# Side-chain swaps in an antibody against a Roadblock/LAMTOR2 protein

The surface this antibody Fv covers, on a Roadblock/LAMTOR2 domain-containing protein from Rhodobacterales, combines greasy strand residues with charged helices and loops. Every structure and change in binding described here is predicted, and none is measured.

Target: MVVDELNTLRDSVSGCQMVAFADLSAHMILVTDSKTSHPREVLDDLCDEAATLLGRRGVPALGETPSNTAVWATQASLRVFLRAPGEPNDVLCCVCAPNVNVGRLVAKASACLDRISNG

Starting antibody: VH: EVQLVESGGGLVQPGGSLRLSCAASGYIFSSYAIHWVRQAPGKGLEWVARVDPEDGDTSYNQKFKGRFTLSVDNSKNTAYLQMNSLRAEDTAVYYCARMTMAWWGQGTLVTVSS VL: DIQMTQSPSSLSASVGDRVTITCRSSQSIEKLRGIYLLHWYQQKPGKAPKLLIYTASNLESGVPSRFSGSGSGTDFTLTISSLQPEDFATYFCSQALSDSYTFGQGTKVEIK

The predicted pose of the binder on its target:
């Protein structure tokens, strides 16, 4: 189950608060990890953030926009967005505490996304 | 608070035209697609079309191809459904809904009758 | 187009009853492994539809926990575990897998 993969990813990274899977063409978070229900506004904002940072329909966001990965770090949170290989509108979203190791998070998230896309 | 308000419904003769409006407020209009969904009296829901206000991209139910056209005016936070060559079977309440279809307007009635 | 068939078209039930509504798609609506682009809506007379369940089994925020969704492949179920007076309404399923959305015909839940 995709939800099981999202739960595993969230639990595998200390400080990871939310893992979600988005369809940018539908402008929708399709599923989240099973920990909590989220208000529609939070889910819509997360999807919009993913689209803004990664670019919609393959159009790069302003600035550094190499393609399939976006990392947004602030004092309040670390956020990672990963576009699925070969599926430009499928995005894995991670929202974490600000002190999470970004390299480790991206590696685990990439592995999760590969299992979701290929399993 | 997200609000969607439809207007422009009314009585029209077969073969006529009508333009519906969906006025949006409470959010950044250009950020979310607008859908139109209709419901004939006593019947179920039928998706009509979608427009993305950011770039004007559209998608239509094939049933309505060539008769219905969507557009947006971002300066007025409004989406439009232009309906041409109307038939009696187009009689319905027309709803607009924002992306994810969690936010719906109240609907506007279109009656196509001689 | 992907056709959505609901059953029953109507039912009569009492407060406290367990109610089950089914929805069948003409072909698979699986987006990814275990993610089905199937949504459930509630509609009361004179009102717009309200989203209850998204992606087959996810409860929309603010929707009571007596509502649940399940199913896979082409067969999906909306369950109300203990019917309340405010639950008398018409329920619709929809598919959103393609860029052409379709809805089931609806199931009217009435007071017995």
């Amino acid at each position: 189950m995709v939800v099981d993969e999202l739960n595993t990813l969230r639990d595998s990274v200390s400080g990871c608060q939310m893992v979600a899977f988005a369809d940018l063409s539908a402008h929708m978070i399709l599923v989240t990890d099973s920990k909590t229900s989220h208000p529609r506004e939070v889910l819509d904002d997360l999807c919009d953030e993913a689209a803004t940072l990664l670019g919609r329909r393959g159009v790069p966001a302003l600035g550094e926009t190499p393609s399939n990965t976006a990392v947004w770090a602030t004092q309040a949170s670390l956020r990672v967005f990963l576009r699925a290989p070969g599926e430009p509108n499928d995005v894995l979203c991670c929202v974490c505490a600000p002190n999470v190791n970004v390299g480790r998070l991206v590696a685990k998230a990439s592995a999760c996304l590969d299992r979701i896309s290929n399993g | 608070e997200v609000q969607l308000v439809e207007s422009g419904g009314g009585l029209v003769q077969p073969g006529g035209s009508l333009r519906l409006s969906c006025a949006a407020s409470g959010y950044i209009f250009s950020s979310y697609a607008i859908h139109w969904v209709r419901q004939a009296p006593g019947k179920g829901l039928e998706w009509v079309a979608r427009v993305d206000p950011e770039d004007g991209d559209t998608s239509y139910n094939q049933k309505f191809k060539g008769r219905f056209t969507l557009s947006v005016d971002n300066s007025k936070n409004t989406a439009y459904l232009q309906m041409n060559s109307l038939r009696a079977e187009d009689t319905a309440v027309y709803y607009c809904a924002r992306m994810t279809m969690a936010w719906w307007g109240q609907g506007t009635l279109v009656t196509v009758s001689s | 187009d992907i056709q959505m068939t609901q059953s029953p078209s109507s039912l009569s039930a009492s407060v406290g009853d367990r109610v089950t509504i089914t929805c069948r798609s003409s072909q698979s609506i699986e987006k990814l492994r275990g993610i089905y682009l199937l949504h459930w809506y509630q509609q009361k007379p004179g009102k717009a539809p309200k989203l209850l369940i998204y992606t087959a089994s996810n409860l929309e925020s603010g929707v009571p926990s007596r509502f649940s969704g399940s199913g896979s492949g082409t067969d999906f179920t909306l369950t109300i575990s203990s019917l309340q007076p405010e639950d008398f309404a018409t329920y619709f399923c929809s598919q959103a897998l393609s860029d052409s959305y379709t809805f089931g015909q609806g199931t009217k839940v009435e007071i017995k």

Numbering runs sequentially along each chain. Antibody residues are marked heavy or light, and each mutant is built on the current lead, initially the starting antibody.

## Heavy D55E, light L32P and E60D

Heavy D55 (CDR-H2) grazes target R57, light L32 (CDR-L1) rests on target F21, and light E60 (CDR-L2) salt-bridges target R40. For this binder, the swaps are predicted to hinder binding. No reliable pose emerges, so the cause is unclear, though proline could distort CDR-L1.

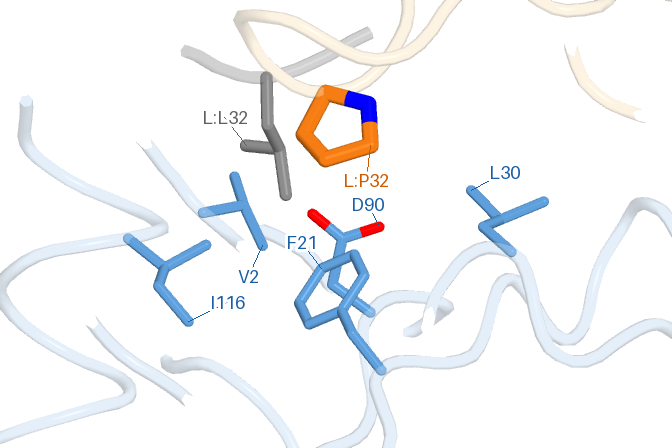
Light L32P near target F21 and L30, with the old side chain gray, the new one orange and target residues blue. Each close-up shows one of several predicted models, with close polar atoms joined by dashes; some don't hold up in repeat predictions, and the text doesn't count them.

## Light R33I

Light R33, in CDR-L1, brushes target M1, V2, R115 and G119. Against the target, the isoleucine mutant is predicted to perform worse than the current lead. It has no dependable pose; perhaps this spot near the target's chain ends suits a long polar side chain.

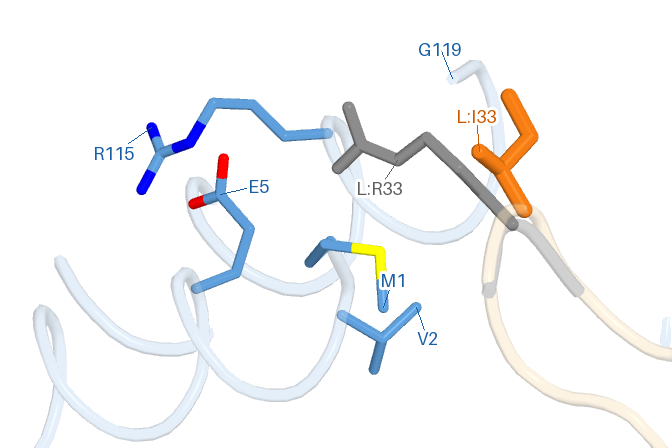
Light R33I near target M1, V2, R115 and G119.

## Heavy T100R

Heavy T100, in CDR-H3, lies against target M28. Arginine yields a binder expected to grip less firmly than the current lead. Its placement is uncertain, but a positive charge may sit badly between target M28 and R40.

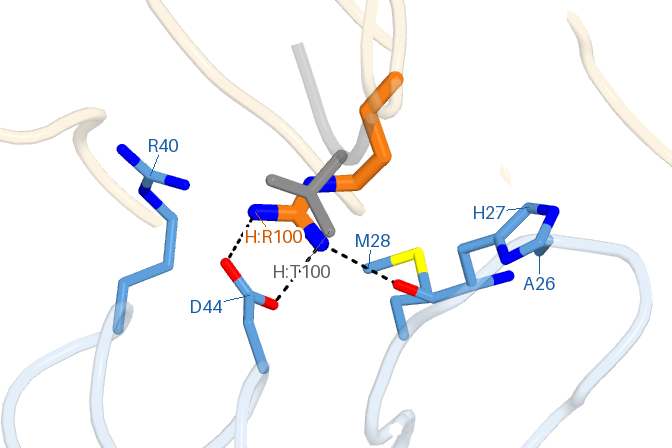
Heavy T100R near target M28, R40 and D44.

## Heavy S31L, Y32W and T100F

In CDR-H1, heavy S31 skims target H27, D48 and R56, and heavy Y32 leans on target D44. Heavy T100 meets target M28. The three swaps help predicted binding greatly, and this mutant becomes the current lead.

Heavy W32 spreads over target H27, C47, D48 and A51, hydrogen-bonding to D48. Heavy F100 reaches target M28 and R40, and heavy L31 makes a backbone hydrogen bond with target R56. Larger side chains probably fill the interface better, though no single swap can claim the gain.

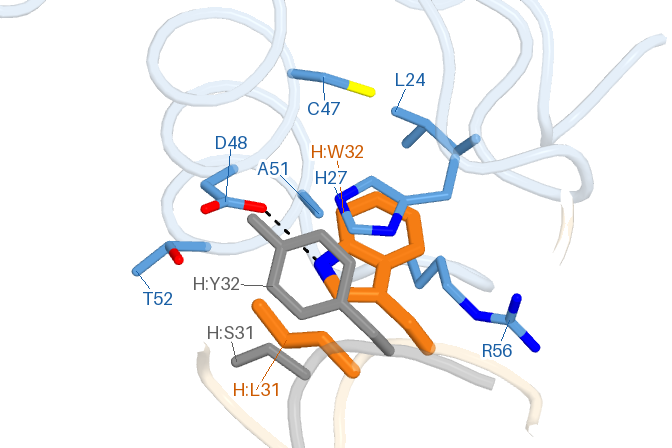
Heavy Y32W and S31L near target H27, D48 and R56, with the old binder laid onto the new pose.

## Light R33F, T55P and S61Q

Light R33 now hydrogen-bonds to the backbone of target V2 and R115. In CDR-L2, light T55 bonds to target L30's backbone and light S61 touches target P39. This mutant is predicted to perform far worse than the current lead.

Light F33 settles on target M1, while light P55 and Q61 make only glancing contacts. The lost hydrogen bonds are a plausible cause, and two heavy-chain salt bridges disappear too.

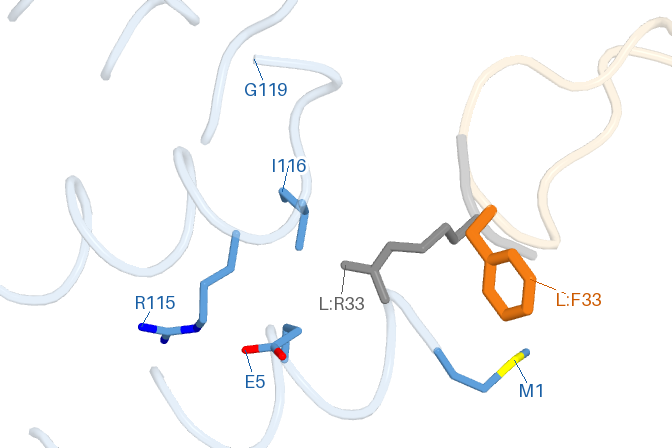
Light R33F near target M1, R115 and G119.

## Light G34N, I35L and L37V

In CDR-L1, light G34 grazes target M1, light I35 covers target V2, L30 and V31, and light L37 touches target L30. The swaps yield a binder with a much weaker predicted grip than the current lead.

Light N34 gains packing on target M1, but light L35 loses target V2 and the shorter light V37 has no steady partner. This greasy patch seems sensitive to shape and reach.

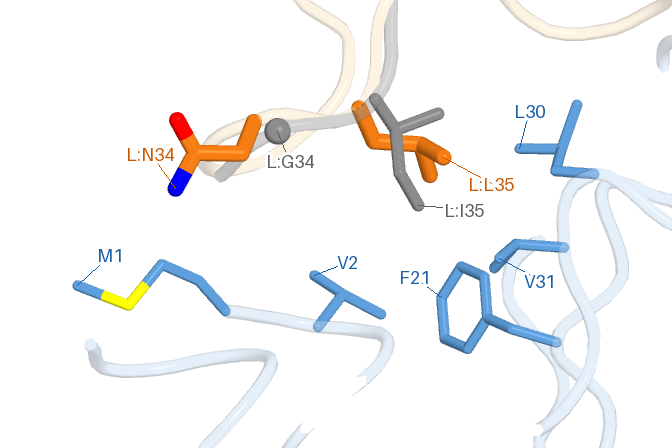
Light I35L and G34N near target M1, V2, L30 and V31.

## Light K31R, L32A and L37M

Light K31, in CDR-L1, salt-bridges target D23 and D90. Light L32 touches target F21 and I116, and light L37 touches target L30. Here the swaps are predicted to help binding, and all three join the current lead.

Light R31 keeps both salt bridges and light M37 stays on target L30. Light A32 mostly withdraws from target F21, which light I35 picks up. The loop may settle more comfortably, but the contributions cannot be separated.

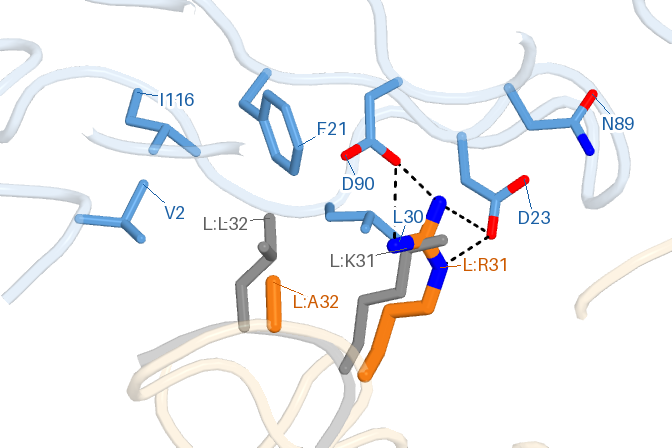
Light K31R and L32A near target F21, D23 and D90.

## Heavy L31K and F100T, light E60Q

Heavy L31 rests on target H27 and D48, heavy F100 on target M28 and R40, and light E60 pairs with target R40. The mutant is predicted to perform on par with the current lead and is not kept.

Heavy K31 salt-bridges target D48, while heavy T100 and light Q60 hydrogen-bond to target R40. These polar contacts may offset the lost ring and light-chain salt bridge.

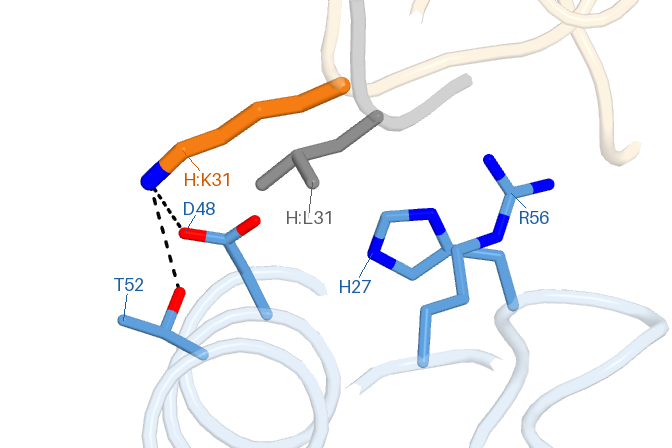
Heavy L31K near target H27, D48 and T52.

## Heavy M99E

Heavy M99, in CDR-H3, sits against target A26. Glutamate yields a binder predicted to grip more firmly, and it becomes the current lead. Heavy E99 still touches target A26 and forms no salt bridge. Light R33 regains a backbone bond with target V2, but the local contacts do not explain the gain.

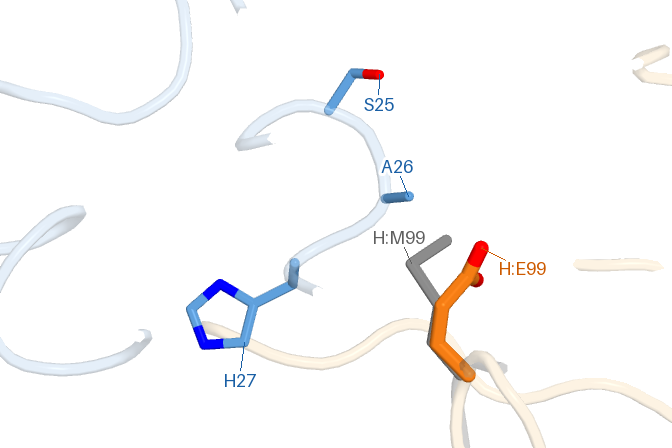
Heavy M99E near target S25, A26 and H27.

## Heavy E54Q, light T55Y and N58V

Heavy E54 (CDR-H2) salt-bridges target R56 and R57. Light T55 bonds to target L30's backbone, and light N58 (CDR-L2) skims target L30 and V31. These swaps badly hinder predicted binding.

Heavy Q54 trades its salt bridges for a hydrogen bond to target R56, and light V58 loses touch. Light Y55 covers target M28, I29 and L30, while light H39 and Y54 come off target M28. Lost charge and crowding are both plausible causes.

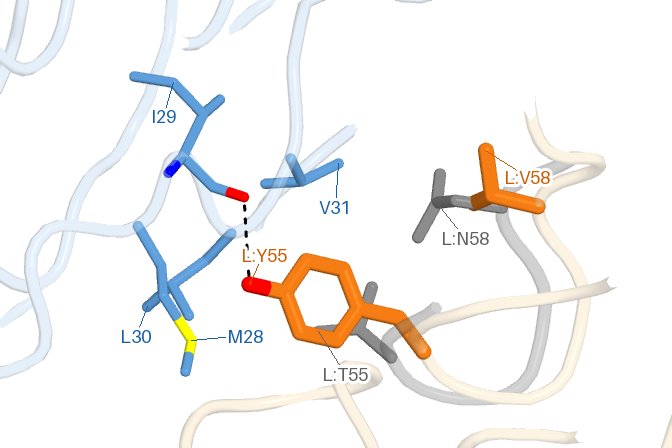
Light T55Y and N58V near target M28, I29, L30 and V31.

## Heavy D55N, light R31E and N58T

Heavy D55 now pairs with target R57, light R31 pairs with target D23 and D90, and light N58 grazes target L30 and V31. The mutant is expected to perform far worse than the current lead.

Heavy N55 loses its partner, light T58 stays marginal, and light E31 puts an acid beside target D23. Repulsion and broken salt bridges likely explain the drop.

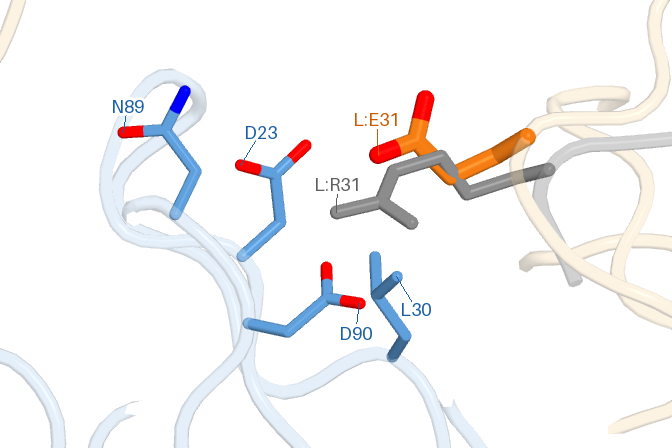
Light R31E near target D23 and D90.

## Heavy L31N and E99G, light I29L

Heavy L31 touches target H27 and D48, heavy E99 touches target A26, and light I29 (CDR-L1) has no steady partner. The swaps yield a binder predicted to grip about as firmly as the current lead, which stays.

Heavy N31 hydrogen-bonds to target D48, while heavy G99 and light L29 make no lasting contact. The new bond may compensate for losing the glutamate.

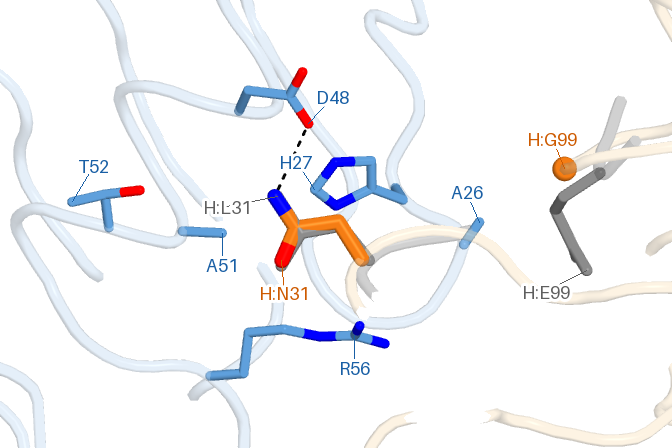
Heavy L31N and E99G near target A26, H27 and D48.

## Heavy S30G and L31W, light R31W

Heavy S30 (CDR-H1) brushes target R56, heavy L31 lies on target H27 and D48, and light R31 pairs with target D23 and D90. The swaps are predicted to hinder binding severely. There is no trustworthy pose to inspect, but tryptophan cannot replace those salt bridges, and either new ring may be too bulky.

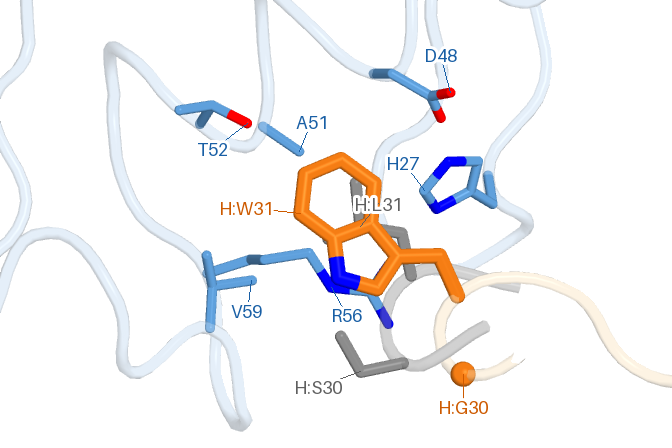
Heavy L31W and S30G near target H27, D48 and R56.

## Light I35W

Light I35 nestles among target V2, F21, L30 and V31. The tryptophan mutant is predicted to perform far worse than the current lead. It keeps target V2 and V31 but loses F21 and L30, suggesting that a broad, flat ring fits poorly where branched isoleucine sits.

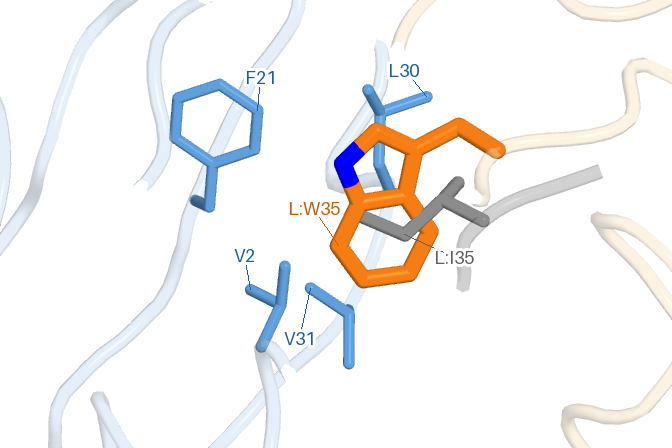
Light I35W near target V2, F21, L30 and V31.

## Heavy E99M and F100Y, light R33I

Heavy E99 touches target A26, heavy F100 touches target M28, and light R33 shares a backbone bond with target V2. The swaps yield a binder with a far weaker modelled grip than the current lead.

Heavy Y100 adds hydrogen bonds to target R40 and D44, heavy M99 adds target H27, and light I33 shifts to target N118. The extra contacts may be outweighed by undoing heavy M99E and repeating light R33I, which fared worse alone.

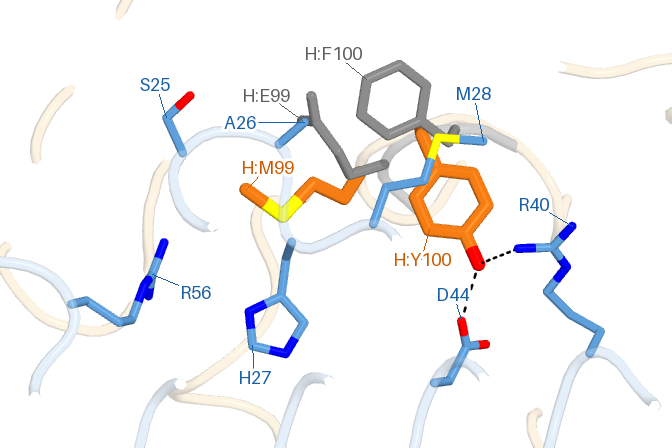
Heavy F100Y and E99M near target A26, M28, R40 and D44.

## Heavy D52N, light G34P and S61A

Heavy D52 (CDR-H2) salt-bridges target R56 and R57, light G34 skims target M1, and light S61 rests on target P39. The swaps are predicted to hinder binding, so the current lead stands.

Heavy N52 loses both bridges and light A61 makes only faint contacts. Light P34 packs against target M1 and V2, but light R33's backbone bond disappears. Lost charge and a stiffer loop could both contribute.

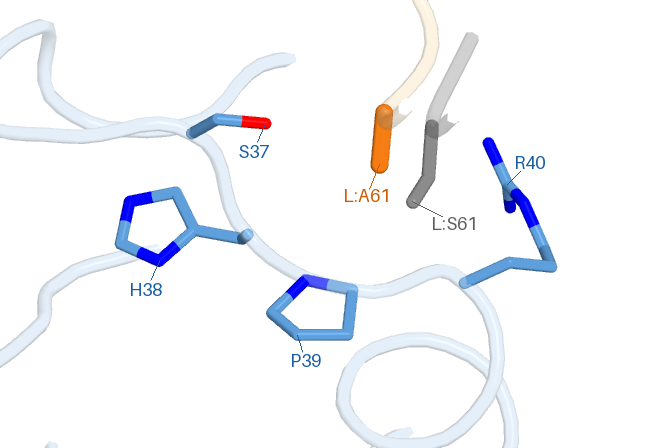
Light S61A near target S37, H38, P39 and R40.

## What this target wants

The best design carries heavy S31L, Y32W, M99E and T100F with light K31R, L32A and L37M. It is predicted to bind far better than the start, with a confidently modelled interface.

Final antibody: VH: EVQLVESGGGLVQPGGSLRLSCAASGYIFSLWAIHWVRQAPGKGLEWVARVDPEDGDTSYNQKFKGRFTLSVDNSKNTAYLQMNSLRAEDTAVYYCAREFMAWWGQGTLVTVSS VL: DIQMTQSPSSLSASVGDRVTITCRSSQSIERARGIYMLHWYQQKPGKAPKLLIYTASNLESGVPSRFSGSGSGTDFTLTISSLQPEDFATYFCSQALSDSYTFGQGTKVEIK

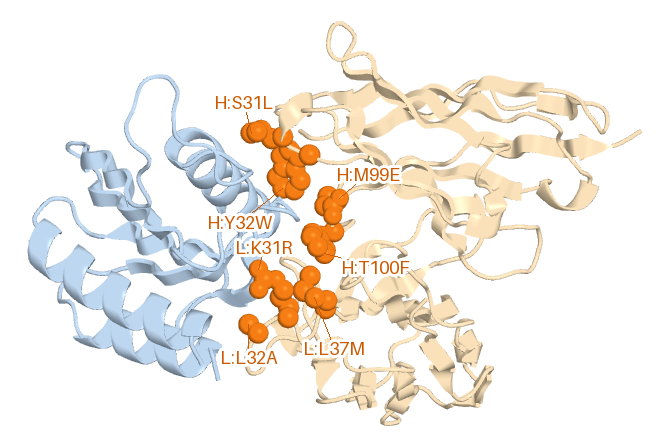
The final complex, with the target pale blue, the binder pale orange and side chains that differ from the start as orange spheres.

The predictions favor matched charges: acids at heavy 52, 54 and 55 for target R56 and R57, a base at light 31 for target D23 and D90, and heavy R98, which is never swapped, opposite target D44. They also favor well-fitted packing, with light I35 and a long aliphatic residue at light 37 on the patch around target L30, heavy W32 by target H27 and D48, and heavy F100 on target M28. Light R33 and T55 appear worth keeping for their bonds to the target's backbone. Heavy E99 is favored for unclear reasons, while heavy 31 seems to accept leucine, lysine or asparagine.

The clearest things to avoid, each tested alone, are tryptophan at light 35, isoleucine at light 33 and arginine at heavy 100. Mutants that neutralize the CDR-H2 acids, remove the positive charge at light 31 or put proline into the light-chain loops also fare worse in the predictions, though always alongside other swaps.